Substitutions in a minibinder against human Stonin-2

Target, human Stonin-2 (STON2): EEEITVDVRDEFSGIVSKGDNQILQHHVLTRIHILSFLSGLAECRLGLNDILVKGNEIVLRQDIMPTTTTKWIKLHECRFHGCVDEDVFHNSRVILFNPLDACRFELMRFRTVFAEKTLPFTLRTATSVNGAEVEVQSWLRMSTGFSANRDPLTQVPCENVMIRYPVPSEWVKNFRRESVLGEKSLKAKVNRGASFGSTSVSGSEPVMRVTLGTAKYEHAFNSIVWRINRLPDKNSASGHPHCFFCHLELGSDREVPSRFANHVNVEFSMPTTSASKASVRSISVEDKTDVRKWVNYSAHYSYQVALGSIW

Starting minibinder: KTKTVELKVEGMDGPSKEAFLDAMRILEALSKLPGVQSVRVFIEDGTVYVIYDPSKTSPEEIIKAIEEAGFKAELVSVEEK

The two are predicted to dock like this:
């Protein structure tokens, strides 16, 4: 039962504008992990869609992996596990290695760029501070510019979406500990004393409302966290937003810090795809013809939405 | 516009280190030829696909470059892409 699995994981990081979430700066780090069960000689070759060897491939027909993209990407700052022959890579861009048997390990990592012009969704955020009152409001819309298809509602899903609004720790003692649920926002108990735009709640008791997912303070992040399991949701439409609202009323305007949070953190994963369009084009195992070969792709996104000045 | 030429290189008949080295020499020779856009070598039988710009090169010039590198190649087909 000869087998090799190649896991390609992209990690997008960056900063986007508060309005249309235009990418202001970004980095993509790609990590490739190997798990193999190979007998005898286990010399392997991995072929990526590296632009330096565009189309220049030496293959067996059995080694060709399914096409996932037509793009060729730049690989910067490649770093390799000790089992990789780096001289071969330098001379030929082929990743030649002898894998650790039955042990998942990181074969290589490199930096590259995001392959699309826009992110899968936009998060418009408005904040205001008026005396001792702080309001945050967000509108999340599925992007029309992500992917080559023109229907954002059929895109690969964004999973475990987490939107974090940093909050000074001294304000936390007055937050509600219950989650605010979009679908469960119909529960009278959660919604009776609060509505969008209401300022009738006095003192330091916060008001939080969402139309999808949940929102609660999470001490691990020192933030109010809006969590959405999956986007698009059955109620998503490219022109109709999913909303977040938070109103904080502090005891006095002396409690408002001179510098309030100037960003929102967005984090999510996308299965079965890559942010850079990094792709495994071939997997070769020397002197073997009956190896099961698997390639898995995933992308993780973690970026900031700038609410004001980025310093 | 590009075309694709399919060639057969003699002496390449299986996955071996020597076949890989021979294929690398073929790739190096063709990378120097203006108009060649990509080269795929199947080492199990010596099949080579070359995508090229017909205004800059031809199957005859591609074969000549392979022969100057020390290999015999024959034309199998040409397809427009």
């Amino acid at each position: 039962e000869e087998e090799i699995t190649v896991d390609v994981r992209d990690e997008f990081s960056g900063i986007v504008s508060k309005g249309d979430n235009q990418i202001l700066q970004h980095h993509v780090l790609t990590r490739i992990h190997i798990l193999s069960f190979l007998s005898g000689l286990a010399e392997c070759r991995l072929g990526l869609n590296d632009i330096l060897v565009k189309g220049n491939e030496i293959v067996l027909r059995q080694d060709i992996m399914p096409t996932t993209t037509t793009k060729w990407i730049k690989l910067h700052e490649c770093r390799f596990h000790g089992c990789v022959d780096e001289d071969v890579f330098h001379n030929s861009r082929v990743i030649l290695f002898n894998p650790l048997d039955a042990c998942r390990f990181e074969l290589m990592r490199f930096r590259t760029v995001f392959a699309e012009k826009t992110l899968p969704f936009t998060l418009r955020t408005a904040t205001s501070v008026n005396g001792a009152e702080v309001e945050v409001q967000s509108w999340l819309r599925m992007s029309t510019g992500f992917s080559a298809n023109r229907d954002p509602l059929t895109q690969v899903p964004c999973e475990n979406v987490m939107i974090r609004y940093p909050v000074p720790s001294e304000w936390v003692k007055n937050f509600r500990r219950e989650s605010v649920l979009g679908e469960k926002s119909l529960k009278a108990k959660v919604n009776r004393g609060a509505s969008f735009g209401s300022t009738s709640v006095s003192g330091s008791e916060p008001v939080m409302r969402v139309t999808l997912g949940t929102a609660k303070y999470e001490h691990a992040f020192n933030s109010i966290v809006w969590r959405i399991n999956r986007l698009p949701d059955k109620n998503s439409a490219s022109g109709h937003p999913h909303c977040f609202f938070c109103h904080l009323e502090l005891g006095s305007d002396r409690e408002v810090p001179s510098r309030f949070a100037n960003h929102v953190n967005v984090e999510f994963s996308m299965p079965t795809t890559s942010a850079s369009k990094a792709s495994v084009r071939s997997i070769s195992v020397e002197d073997k013809t009956d190896v099961r070969k698997w390639v898995n792709y995933s992308a993780h996104y973690s970026y900031q939405v700038a609410l004001g000045s980025i310093w | 516009k590009t075309k694709t030429v399919e060639l057969k290189v003699e002496g390449m008949d299986g996955p071996s280190k020597e076949a890989f080295l021979d294929a690398m020499r073929i790739l190096e020779a063709l990378s120097k030829l203006p108009g060649v856009q990509s080269v795929r070598v199947f080492i199990e039988d010596g099949t080579v696909y070359v995508i090229y710009d017909p205004s800059k090169t031809s199957p005859e010039e591609i074969i000549k470059a392979i022969e100057e590198a020390g290999f015999k190649a024959e034309l199998v087909s040409v397809e427009e892409k």

Every structure and effect reported here was predicted computationally, and none was measured.

(1) The first variant combined P15Y, K17Q, L27Y and Q37W. In the starting binder, loop residue Pro15 rested on target Leu60. In helix 1, Lys17 formed a salt bridge with target Glu43, and Leu27 lay against target Asn56 and Ile58. Gln37, in strand 2, grazed target Lys54 and Asn56. With these substitutions, the binder was predicted to grip the target far worse. It could not be placed reliably, so its new contacts and the cause of the loss were unknown. The starting design remained the baseline.

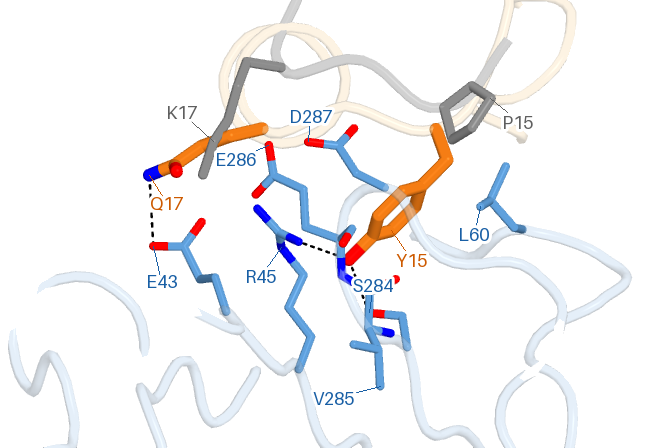
P15Y and K17Q near target Glu43, Leu60 and Glu286, with old side chains in gray, new ones in orange and target residues in blue. Only one of the repeated predictions is pictured each time, with dashes for its possible hydrogen bonds; only those that persist from model to model count as bonds in the text.

(2) The next variant carried F20Y, A23Y, R40N and V41R. In binder helix 1, Phe20 and Ala23 touched target Ile58, and Phe20 also met target Arg45. In strand 2, Arg40 formed a salt bridge with target Glu57, while Val41 made backbone hydrogen bonds with target Glu57 and Val59. For predicted binding, the set was strongly detrimental, and it was discarded. No dependable binding mode emerged. Losing the salt bridge or crowding the paired strands may have contributed, but the substitutions were not separated.

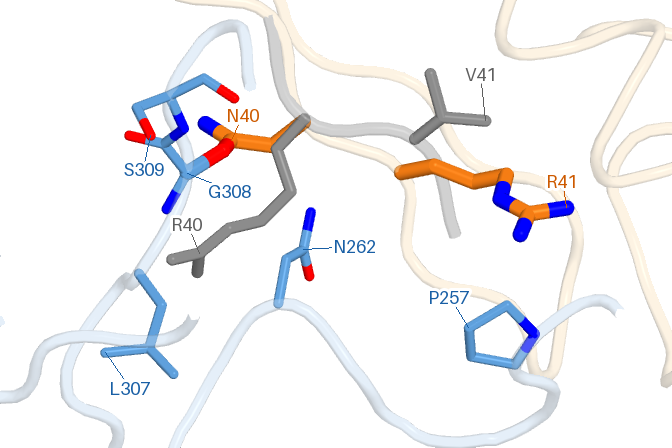
R40N and V41R, with the old binder laid onto the new pose, near target Pro257, Asn262 and Leu307.

(3) S16T, F20W, L21R, R25K and Q37E were introduced together. Binder Phe20 lay against target Arg45 and Ile58, loop residue Ser16 brushed target Glu286, and Gln37 brushed target Lys54 and Asn56. Leu21 and Arg25, in helix 1, had no lasting target contact. The prediction was a probable gain in affinity, and this variant became the baseline. Trp20 kept the partners of Phe20, while the other new residues touched the target marginally at most. The larger indole ring plausibly covered target Ile58 and the aliphatic part of Arg45 more fully, although its contribution was not isolated.

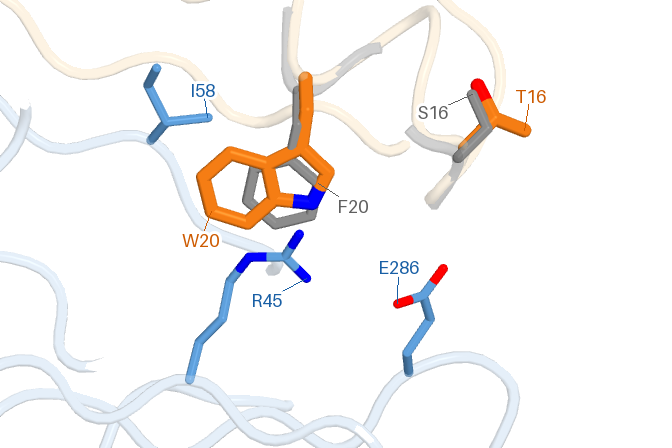
F20W and S16T near target Arg45, Ile58 and Glu286.

(4) E37L, V41L and F42W all fell in binder strand 2. Glu37 had only glancing contact with target Lys54 and Asn56. Val41 paired with the target backbone and touched target Ile58, and Phe42 lay across target Val59 and Arg61. Computed affinity stood far below that of the baseline, which was retained. The complex was too uncertain for contacts to be assigned. Leucine favors strands less than valine does, and either Leu41 or Trp42 may have been too bulky for close pairing.

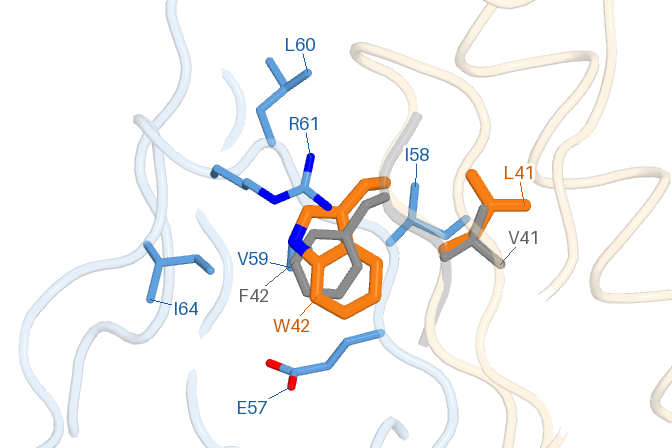
F42W and V41L beside target Glu57 to Arg61 and Ile64.

(5) This variant combined P15Y, K17R, L27M, S31Q and E37K. In the baseline, Pro15 touched target Leu60, Lys17 touched target Glu286, and Leu27 met target Asn56 and Ile58. Ser31, in helix 1, had no regular partner, and Glu37 was peripheral. Interaction with the target was predicted to be favored, and all five substitutions were carried forward. Arg17 formed salt bridges with target Glu43 and Glu286, plus a backbone hydrogen bond to the latter. Met27 added contact with target Glu57, Trp20 reached target Val94, Tyr15 stayed on target Leu60, and Gln31 and Lys37 skimmed target Asn56. Arginine's broad charged group may have suited the two acidic side chains, and flexible methionine may have fitted the target strand better, but neither was tested alone.

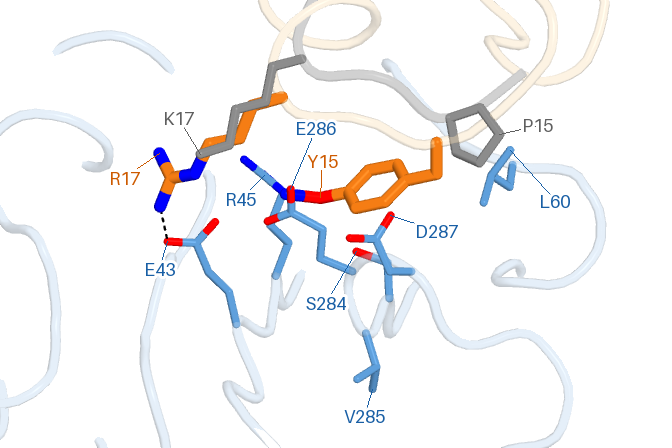
P15Y and K17R near target Glu43, Leu60 and Glu286.

(6) R40H and E44G replaced two charged binder residues. Arg40 formed a salt bridge with target Glu57, though it sat near the like charge of target Arg281. Loop residue Glu44 touched target Leu60 and held target Arg61 by a salt bridge and a hydrogen bond to its backbone. With this pair, the modelled binder gripped the target worse, so the baseline stood. His40 lay against target Gly55, Gly44 only grazed target Leu60, and both salt bridges were gone. New hydrogen bonds from Tyr15 to the backbone of target Lys288 and Thr289 apparently did not compensate.

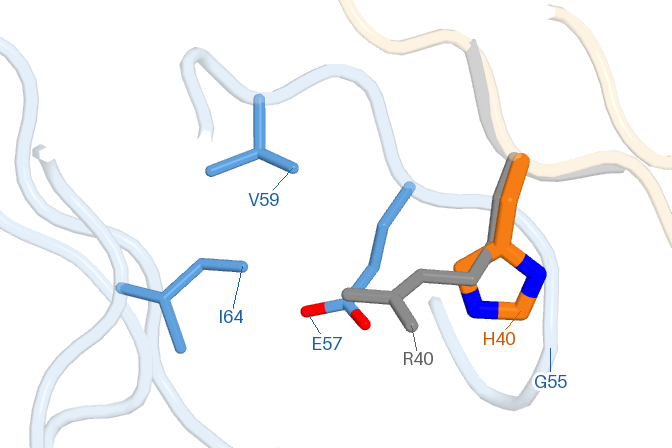
R40H near target Gly55, Glu57 and Val59.

(7) Y15P, which restored the original proline, was paired with Y49W. Binder Tyr15 rested on target Leu60, while Tyr49, in strand 3, had no persistent target contact. For predicted binding, the pair was roughly neutral and was not adopted. Pro15 touched target Leu60 and Thr289 and made a backbone hydrogen bond with target Asp287, while Trp49 found no partner. Losses elsewhere, including the hydrogen bond from Arg17 to target Glu286, may have offset the gains.

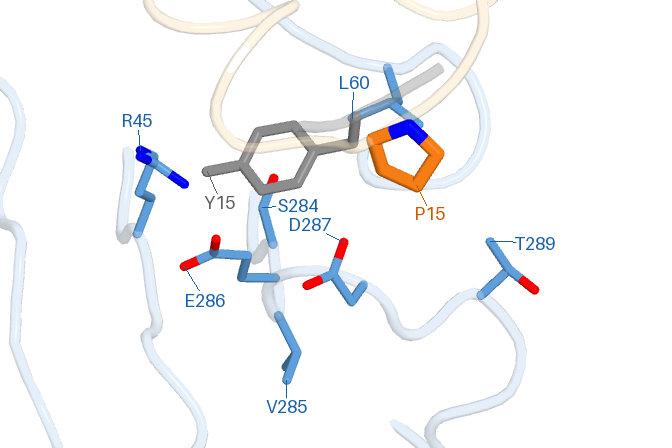
Y15P near target Leu60, Asp287 and Thr289.

(8) R40H was then made alone, replacing the binder arginine that paired with target Glu57. The prediction pointed to a large loss in affinity, and the baseline kept Arg40. His40 touched target Gly55 and Glu57 without a salt bridge, and both Met27 and Val41 lost contact with target Ile58. Histidine, shorter and mostly uncharged, probably could not anchor the strand as arginine did. The contacts did not explain why the loss was milder in variant 6, which also carried E44G.

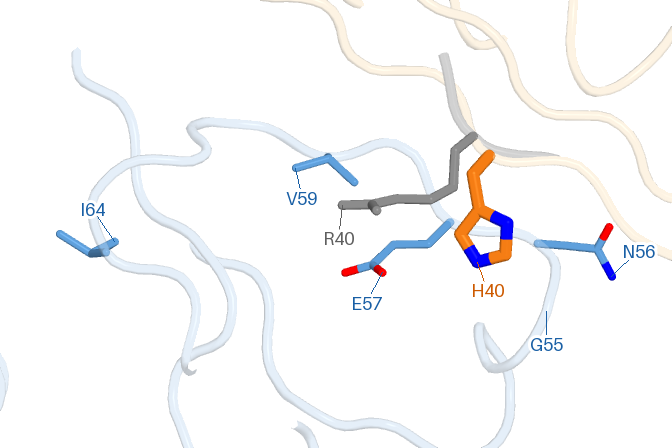
R40H beside target Gly55, Asn56, Glu57 and Val59.

(9) Y15M, R21E and I43L came next. Binder loop residues Tyr15 and Ile43 both touched target Leu60, and Ile43 also made a backbone hydrogen bond with target Val59. Arg21 had no stable partner on the target. Expected affinity stood about level with that of the baseline, which was unchanged. Met15 additionally reached target Lys288 and Thr289, and Leu43 added target Ile58 while keeping the backbone bond. Arg17 exchanged its salt bridge with target Glu286 for one with target Asp85. Both loop positions appeared to tolerate these hydrophobic replacements, but the added contacts brought no net benefit.

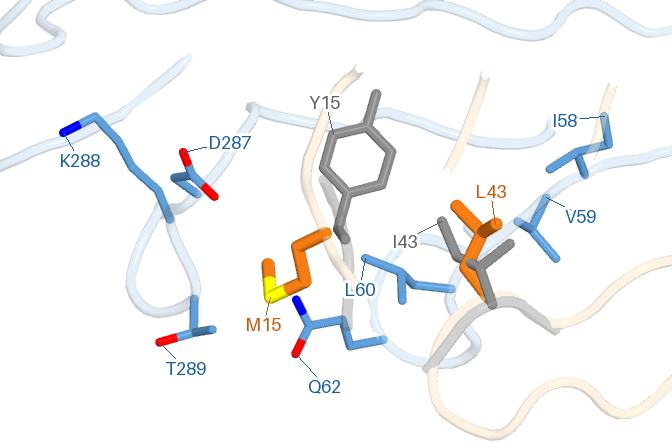
Y15M and I43L near target Ile58, Leu60, Lys288 and Thr289.

(10) Y15P was next combined with I51F. Binder Tyr15 lay on target Leu60, and Ile51, in strand 3, made no sustained target contact. Under this variant, the computed interaction was slightly favored, and it became the baseline. Pro15 again touched target Leu60 and Thr289 and bonded to the backbone of target Asp287. This time Arg17 kept its hydrogen bond to target Glu286, although Val39 lost its backbone bond with target Gly55. Proline may have steadied the loop, but given variant 7, it could not be credited alone. Phe51 did not engage the target, so any effect it had was presumably indirect.

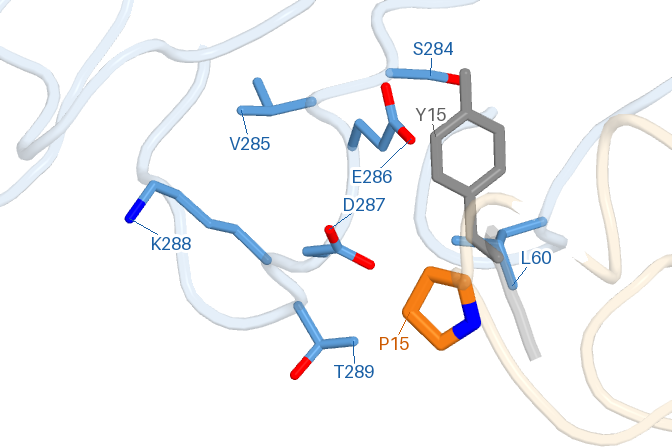
Y15P beside target Leu60 and Ser284 to Thr289.

(11) D13R, R21E and F51I altered a binder loop, helix 1 and strand 3, respectively, at positions lacking consistent target contact. With these substitutions, the binder was predicted to grip the target about the same, and they were not kept. None of the new side chains engaged the target. Pro15 lost its contacts with target Asp287 and Thr289, while Val39 regained its bond with target Gly55, shifts that may have balanced out.

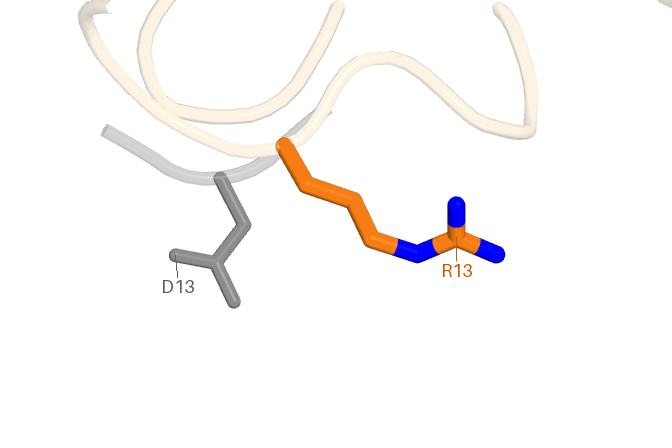
D13R, with no target residue close enough to be drawn.

(12) D22A removed a charge from binder helix 1, where Asp22 had no regular target partner. For modelled binding, the substitution was essentially neutral, and the baseline was retained. Ala22 likewise stayed off the interface, which probably explained the result, although Met24 picked up a contact with target Val94.

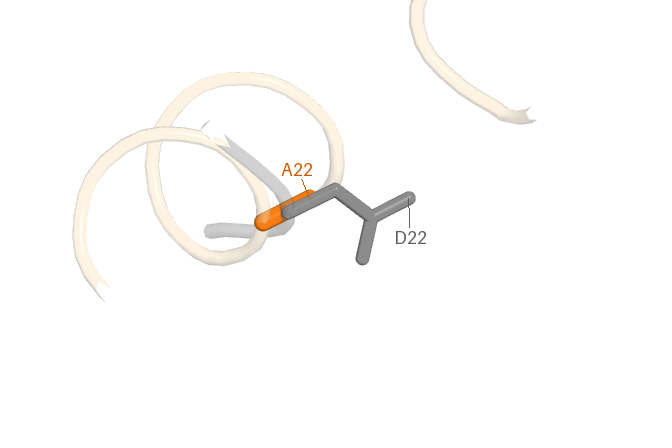
D22A, with no target residue within drawing range.

(13) M27H and V41W changed two binder residues that both touched target Ile58. Met27 also met target Asn56 and Glu57, and Val41 paired with the backbone of target Glu57 and Val59. The predicted result was a probable large loss in affinity, and the variant was discarded. Trp41 kept the contacts of valine, but His27 no longer reached target Glu57, and Pro15 lost target Asp287 and Thr289. A bulky indole or a more polar histidine beside target Ile58 may have disturbed the fit, though these modest contact changes did not fully account for the drop.

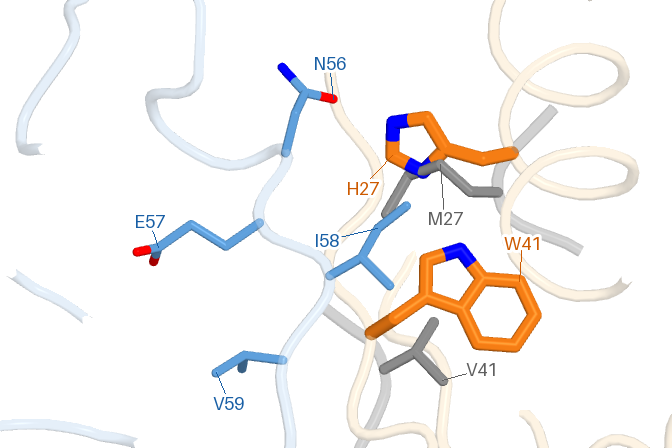
V41W and M27H beside target Asn56 to Val59.

(14) R21E was tested alone, reversing the charge of a residue in binder helix 1 that had no lasting target contact. Predicted affinity stood about level with that of the baseline, so Arg21 stayed. Glu21 did not engage the target either. As variants 9 and 11 had suggested, charge here appeared to matter little.

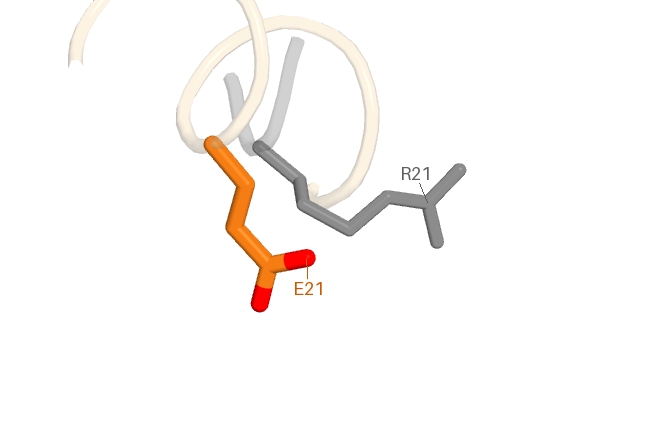
R21E, with no target residue near enough to be shown.

The best design overall was variant 10: KTKTVELKVEGMDGPTREAWRDAMKIMEALQKLPGVKSVRVFIEDGTVYVFYDPSKTSPEEIIKAIEEAGFKAELVSVEEK

It differed from the start by S16T, K17R, F20W, L21R, R25K, L27M, S31Q, Q37K and I51F. It was predicted to bind far better than the starting design, with moderate confidence in the modelled interface.

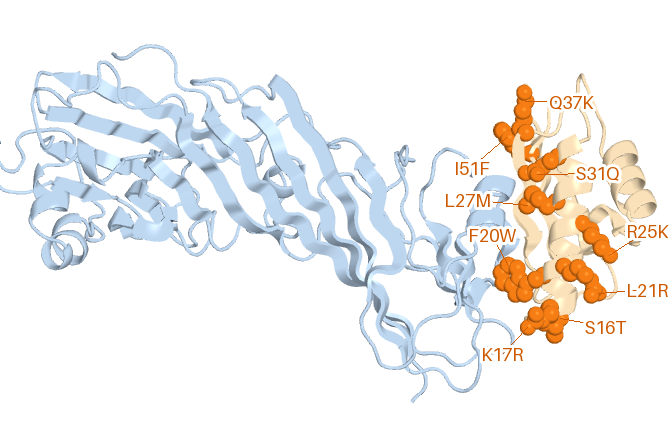
The final complex, with the target in pale blue, the binder in pale orange and side chains that differ from the start as orange spheres.

Overall, the predictions favored a binder whose residues 39, 41 and 43 paired with the backbone of target Glu57 to Val59. Along this stretch they favored Arg40 opposite target Glu57, the only preference isolated by a single substitution, together with compact Val41, aromatic Phe42 and an aliphatic residue at 43. Binder Glu44 and Asp45 formed salt bridges with target Arg61, although their benefit was not established.

In helix 1, the favored designs covered target Ile58 with hydrophobic Trp20, Ala23, Met24 and Met27, and directed Arg17 toward target Glu286. Binder position 15, on target Leu60, accepted proline, tyrosine or methionine, and charge changes at 13, 21 and 22 made little difference. The predictions argued against histidine at 40 and, less directly, against larger residues at 41, where leucine, arginine and tryptophan each accompanied a large loss, always alongside other substitutions.